# A minibinder for a FAD-binding PCMH-type domain-containing protein

The target was a FAD-binding PCMH-type domain-containing protein: MDSRLQQLQTLVKESSSLHIKSTLLDYSGIVEYYAEELVISVKAGTSIEQIKKQLKKNNQALSFYTDNDDISIGAAYAQGAQDLSDCVLGVKIIDGTGTYLNFGGQVMKNVAGYDVARLLVGSKGKLALIMQISFKVMPAIYVNQLTPPIKRKNNSVLHKHFEKKLKQVFDPRGIFN

The starting binder was: NIEDLTEEEIEKEFDEFLPIIKKMIDIQKKEKQGELYDEDDLKITEEQRERMRLMADIYKKLR

Here is the predicted structure of the unmutated complex.
Amino acid sequence: MDSRLQQLQTLVKESSSLHIKSTLLDYSGIVEYYAEELVISVKAGTSIEQIKKQLKKNNQALSFYTDNDDISIGAAYAQGAQDLSDCVLGVKIIDGTGTYLNFGGQVMKNVAGYDVARLLVGSKGKLALIMQISFKVMPAIYVNQLTPPIKRKNNSVLHKHFEKKLKQVFDPRGIFN
Amino acid sequence: NIEDLTEEEIEKEFDEFLPIIKKMIDIQKKEKQGELYDEDDLKITEEQRERMRLMADIYKKLR
């Protein structure tokens, strides 16, 4: 049993408000890397730089655009790059009740979980504590084809309505702020 | 055909989508508590999978 996971679950259960940036800095590492499958799973505190270094050993690269390698993959996931959502396969989270939940990944009976993991991209730390992310990578020869995602108009009324409903599902106590 | 949907149609799809997520969460919570659950409750119908995919795509475009 991962003692840091238990500590974070307890922290969520006992808190009335959390700011996620400060709680994941030390939760880092490559969990699994299936280079022949083009799939990697990483702890959310792992920096983009560290992931790139690991992938480079097999002539592979991230499938999404990055302009700051010093941030964590969890921060990139929370900020919501649109091309990142296209390569996400799964996520492990602690929800607002302190429950450790798994969506997607390589478990076939959780097929709809891939779409939940994609949905949580861009949650900005307001829905859940992101613990682990699994995503597709690509051969390094394609890295020069990456471009910054097109920025869209934000703050639609419908989008804010969806965020409110998702908040009630994942964080009914309103812990994550 | 996401651009062909009205706001009413999008909201209806979202309201049908949320219970699927809640079911997935509830099953995982029962599993961790050692409670019995019907394994058929883990199954997502083909229609439900299509709804999940559609909503994820809509939400991505709304951001």
């Amino acid at each position: 049993m991962d003692s840091r996971l238990q500590q974070l679950q307890t922290l969520v259960k006992e808190s009335s408000s959390l700011h996620i940036k400060s709680t994941l800095l030390d939760y880092s590492g490559i969990v699994e890397y299936y280079a022949e499958e083009l799939v990697i799973s990483v702890k959310a505190g792992t920096s983009i730089e560290q992931i790139k270094k690991q992938l480079k050993k097999n002539n592979q690269a991230l499938s999404f655009y990055t302009d700051n390698d010093d941030i964590s993959i969890g921060a990139a996931y929370a900020q919501g790059a649109q091309d990142l959502s296209d390569c996400v396969l799964g996520v492990k989270i602690i929800d607002g009740t302190g429950t450790y939940l798994n969506f997607g990944g390589q478990v076939m009976k959780n097929v709809a979980g891939y779409d939940v993991a994609r949905l949580l991209v861009g949650s900005k730390g307001k829905l859940a504590l992101i613990m682990q992310i699994s995503f597709k990578v690509m051969p390094a020869i394609y890295v020069n084809q990456l471009t910054p995602p097109i920025k869209r108009k934000n703050n639609s009324v419908l989008h804010k309505h969806f965020e409110k409903k998702l908040k009630q599902v994942f964080d009914p106590r309103g812990i994550f702020n | 055909n996401i651009e062909d949907l009205t706001e009413e149609e999008i909201e209806k799809e979202f309201d049908e989508f949320l219970p699927i997520i809640k079911k997935m969460i509830d099953i995982q919570k029962k599993e961790k508590q050692g409670e019995l659950y019907d394994e058929d409750d883990l199954k997502i119908t083909e229609e439900q999978r299509e709804r999940m995919r559609l909503m994820a795509d809509i939400y991505k475009k709304l951001r």

All structures and binding effects here were computed, not measured.

## Helix 1 along the target

The first variant combined L18V, I25S and Q28H. Binder L18 had rested on target K165 and L166, I25 on target L101, F103 and F170, and Q28 had hydrogen-bonded to the target's N102 backbone. Relative to the starting reference, the mutations were predicted to strongly disfavor complex formation. V18 lost L166, S25 barely reached the target and H28 lost the hydrogen bond, suggesting a loosened helix.

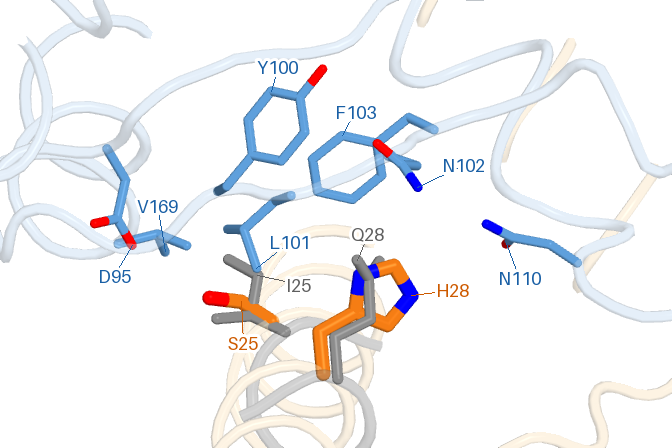
Q28H and I25S near target L101, N102 and F103, with old side chains gray, new ones orange and target residues blue. Here and below, any dashes link polar atoms that lie close in one sampled model; some don't hold up in repeat predictions, and the text doesn't count them.

F14I, F17L and K61E altered residues touching target F162/K165/L166, L119 and, faintly, R152, respectively. This variant was predicted to leave the binder about as able to bind, so the start remained the reference. I14 lost L166 and L17 only grazed L119, perhaps offset by a salt bridge from E61 to R152.

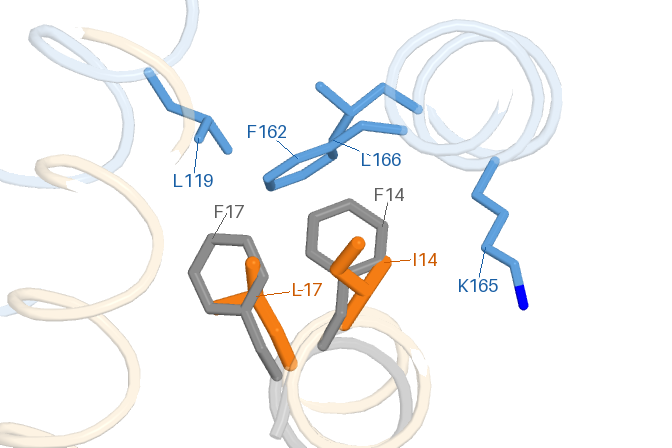
F14I and F17L beside target L119, F162 and L166.

## The end of helix 2

Before L42V, A56S and K60H, L42 grazed target K109, A56 met target D115, and K60 touched target Q82 and paired with D86. The set appeared inconsequential for predicted binding. V42 and S56 made little contact, while H60 hydrogen-bonded to target S85 and the R118 backbone, possibly an even trade.

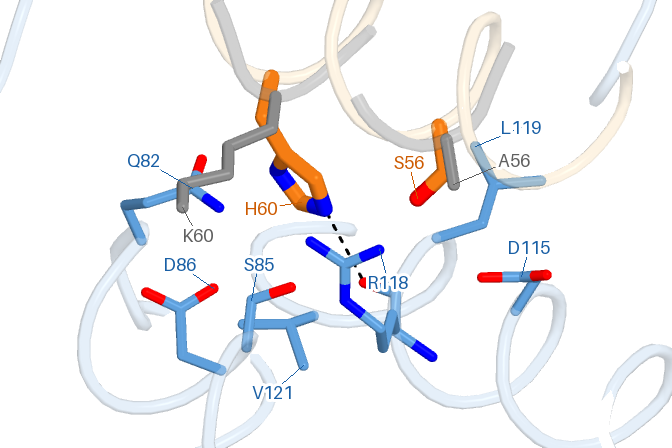
K60H and A56S near target S85, D86 and R118.

Next came R49L, K60H and R63A. Besides K60's salt bridge, this replaced R49 on target V111 and R63, which bonded to the target's V121 backbone. With these applied, predicted binding went up, and the variant became the reference. L49 added target A112, H60 again bonded to S85 and R118, and A63 kept only target H159. Nonpolar packing may have helped, though no mutation was isolated.

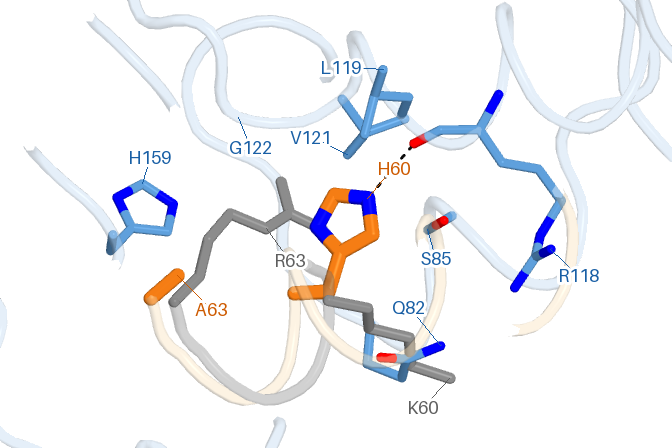
R63A and K60H near target S85, V121 and H159.

## Around target F162 and A112

F14H, L49V and Y59F changed two aromatics on target F162 and L166, and the leucine on target V111 and A112. The binder was expected to bind less avidly. F59 kept the tyrosine's contacts, but H14 held only F162 and V49 only V111. Polar histidine probably suited this greasy surface poorly.

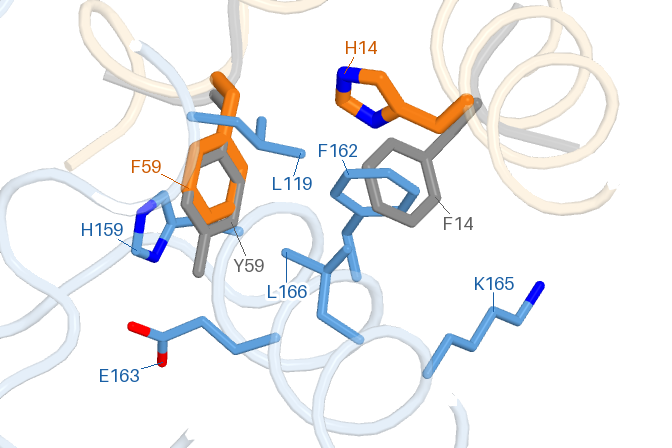
Y59F and F14H around target F162 and L166.

L49W, M52L and L62F replaced residues on target V111/A112, A112/D115 and L158/H159/F162, respectively. Afterward, modelled affinity was lower. W49 lost V111, L52 exchanged A112 for target V116, and F62 lost F162, suggesting that shape mattered as well as hydrophobicity.

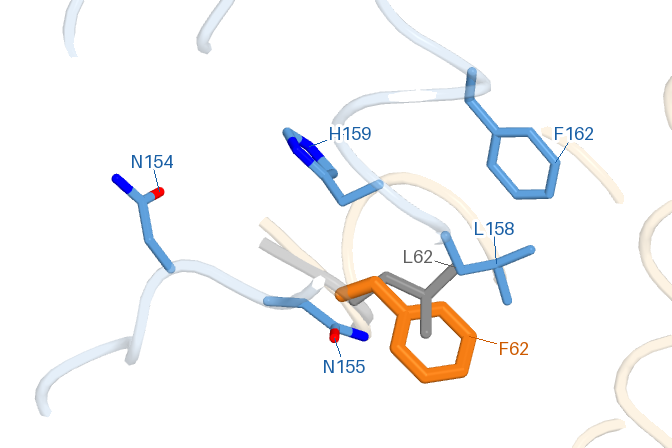
L62F beside target L158, H159 and F162.

## Helix 1 and the target's strands

In E11L, I21F and K29L, the outgoing E11 lay on target L158 and F162, I21 on target F170, and K29 bonded to target D95 and T97. Against the reference, these mutations seemed to disfavor the modelled complex. L11 added target H161, F21 shifted to target V116 and L119, and L29 lost both polar links. Binder F17 left L119, possibly displaced by the new ring.

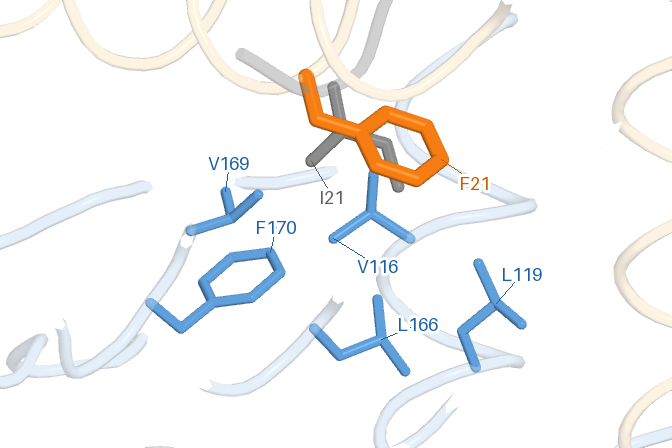
I21F among target V116, L119 and F170.

M24Q, K29E and K32Q changed the methionine on target F103, A112 and V116, and the lysines bonding to target D95 and the Y100 backbone. The variant was computed to be about as able to bind. Q32 kept the backbone bond, Q24 made scant contact and E29 sat near like-charged D95. The contacts did not explain this tolerance.

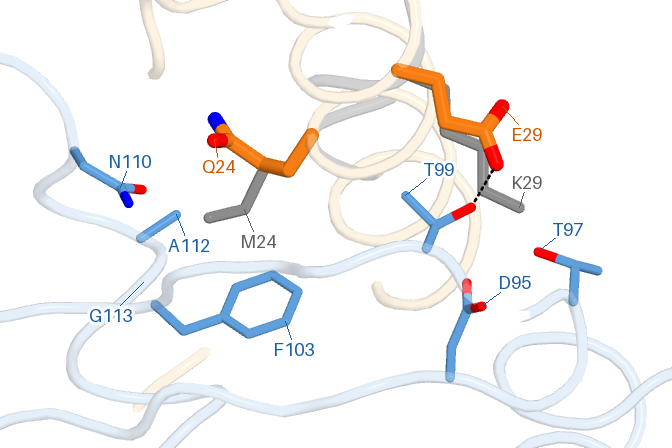
K29E and M24Q near target D95, T99 and F103.

E7T, K32R and M55K altered contacts with target L158, T99/Y100 and F162, respectively. Together they appeared detrimental to predicted binding. R32 retained the Y100 bond, but T7 only brushed L158 and K55 found no lasting partner. Thinner cover over these hydrophobic target residues was a plausible cause.

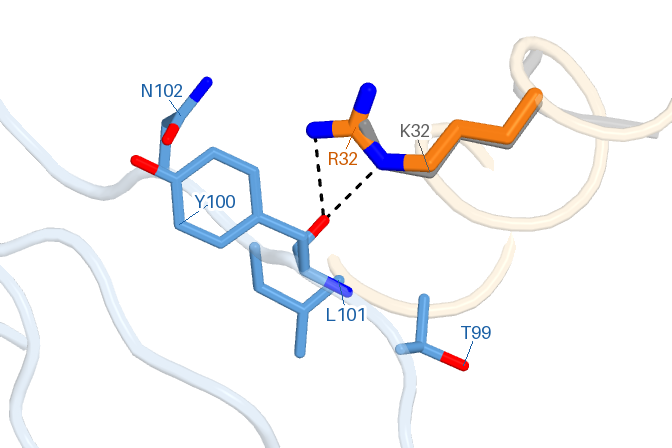
K32R beside target T99 and Y100.

I10M, M24N and Y59F replaced I10 on target L158 and F162, M24 around target F103, and Y59 between target L119 and the F162 helix. With these in place, computed binding stayed roughly flat. M10 kept only L158 and N24 hardly made contact, while F59 preserved its packing, suggesting that the hydroxyl was dispensable.

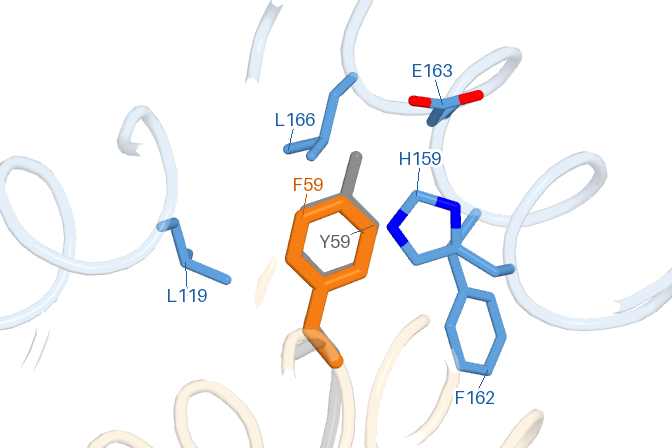
Y59F against target L119, H159 and F162.

## The middle of the interface

E11V, F14Y and L18Y changed three residues lining the target helix from L158 to L166. By prediction, the binder might well bind far less avidly. V11 made only glancing contact and Y14 kept just F162, although Y18 gained target V169. Two bulky, hydroxyl-bearing rings may have fitted poorly between the helices.

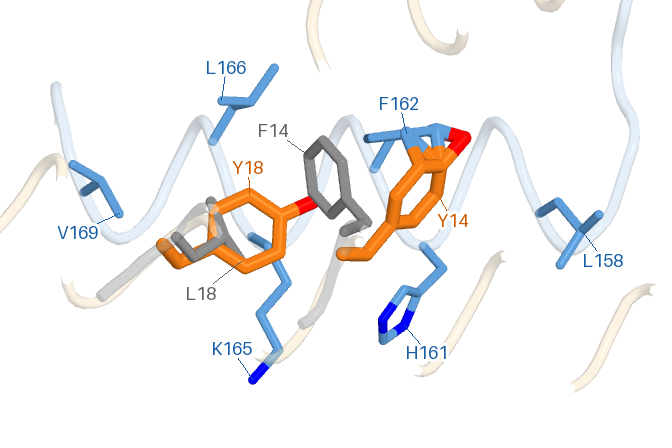
L18Y and F14Y along target F162, L166 and V169.

L18E, I25T and M52L replaced residues on target K165/L166, L101/F103/F170 and A112/D115, respectively. After these changes, predicted affinity was much lower. L52 kept both partners, but E18 touched only target V169 and T25 only L101. Polar groups on this nonpolar face were probably costly to bury.

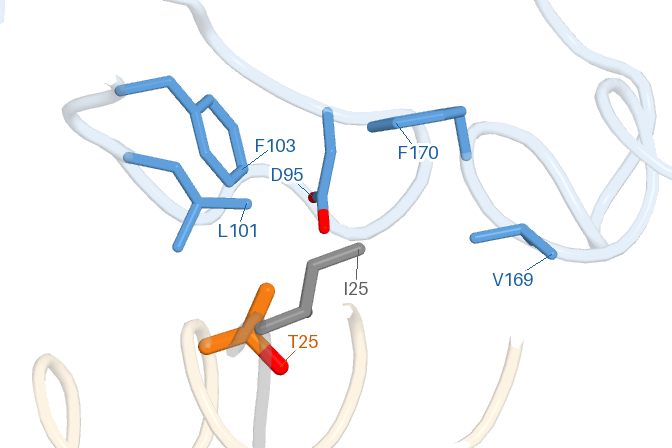
I25T near target L101, F103 and F170.

Before K29T, M52A and R53L, K29 paired with target D95, M52 covered target A112 and D115, and R53 skimmed target D115 and R118. Relative to the reference, modelled complex formation seemed essentially unaffected. T29 kept only target T99, A52 lost contact and L53 grazed D115. Binder F17 picked up target A112, D115 and V116, perhaps compensating.

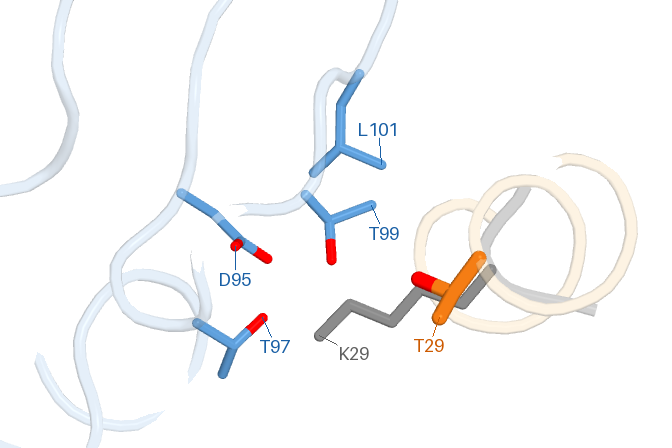
K29T near target D95, T97 and T99.

L18Q, I25W and D57L changed the aliphatic residues on target L166 and F170, and the aspartate paired with target R118. The variant was predicted to leave the binder far less able to bind. It could not be placed reliably, so no contacts could explain why, although every variant altering binder L18 had fared very poorly.

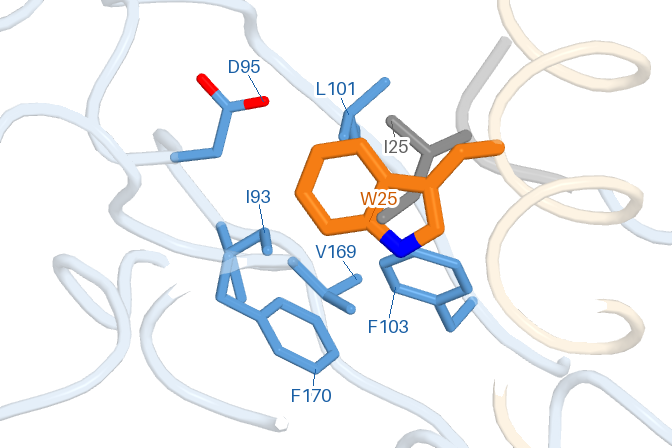
I25W with target L101, F103 and F170.

## Helix 2 over target D115 to L119

I10M, K32Q and A56V replaced I10 on target L158 and F162, K32 on target T99 and Y100, and A56, which barely reached target D115, R118 and L119. The combination appeared beneficial to predicted binding and became the reference. M10 kept L158, Q32 kept the Y100 bond, and V56 settled against all three neighbors. Binder E11 also gained a salt bridge to target K165. As I10M and K32Q had appeared in neutral variants, valine filling a small gap was a plausible but unproven explanation.

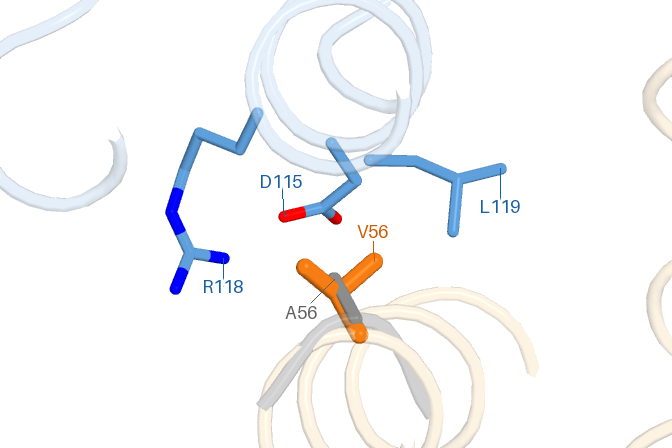
A56V against target D115, R118 and L119.

Q32V, M52F and V56W then changed the glutamine bonded to target Y100, the methionine on target A112 and that valine. With these applied, expected binding fell sharply. V32 lost contact, F52 gained target D115 and W56 lost it, while binder H60 lost its bond to target S85. The two aromatics probably crowded helix 2.

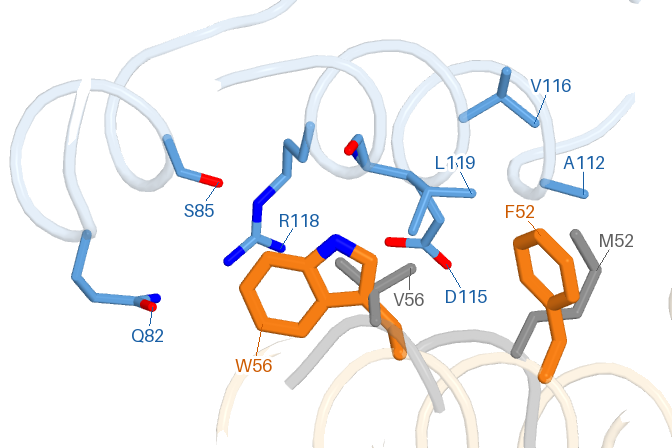
V56W and M52F near target A112, D115 and R118.

## What the target wants from a binder

The best design carried I10M, K32Q, R49L, A56V, K60H and R63A, and was predicted to bind far better than the start, with a confidently modelled interface.

Its sequence was: NIEDLTEEEMEKEFDEFLPIIKKMIDIQKKEQQGELYDEDDLKITEEQLERMRLMVDIYHKLA

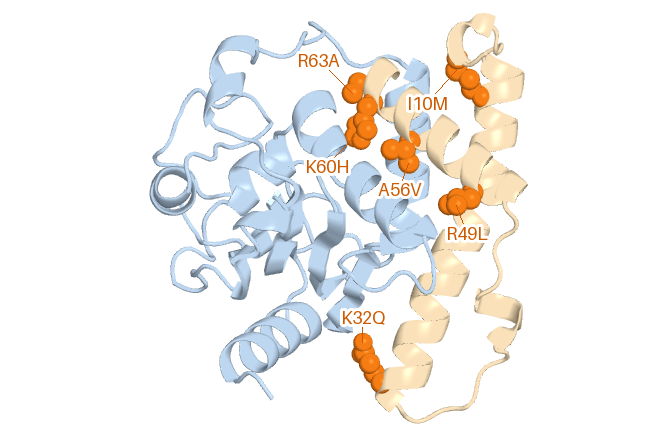
The final complex, with the target pale blue, the binder pale orange and mutated side chains as orange spheres.

The predictions favored two helices presenting hydrophobic side chains of well-matched size. On binder helix 1, that meant F14 and L18 against the target's F162 to L166 stretch, and I21 and I25 around target F170. On helix 2, it meant leucine at 49, methionine at 55, compact valine at 56, an aromatic ring at 59 and leucine at 62. Binder Q28 and H60 supplied hydrogen bonds, while E11, D15 and D57 complemented target K165 and R118.

Binder positions 24, 29 and 32 tolerated some substitutions. The predictions disfavored variants that replaced L18 or I25, put polar groups at 14 or 55, or added aromatic bulk at 21, 49, 52, 56 or 62. Because mutations always came in threes, these preferences for individual positions remain inferences.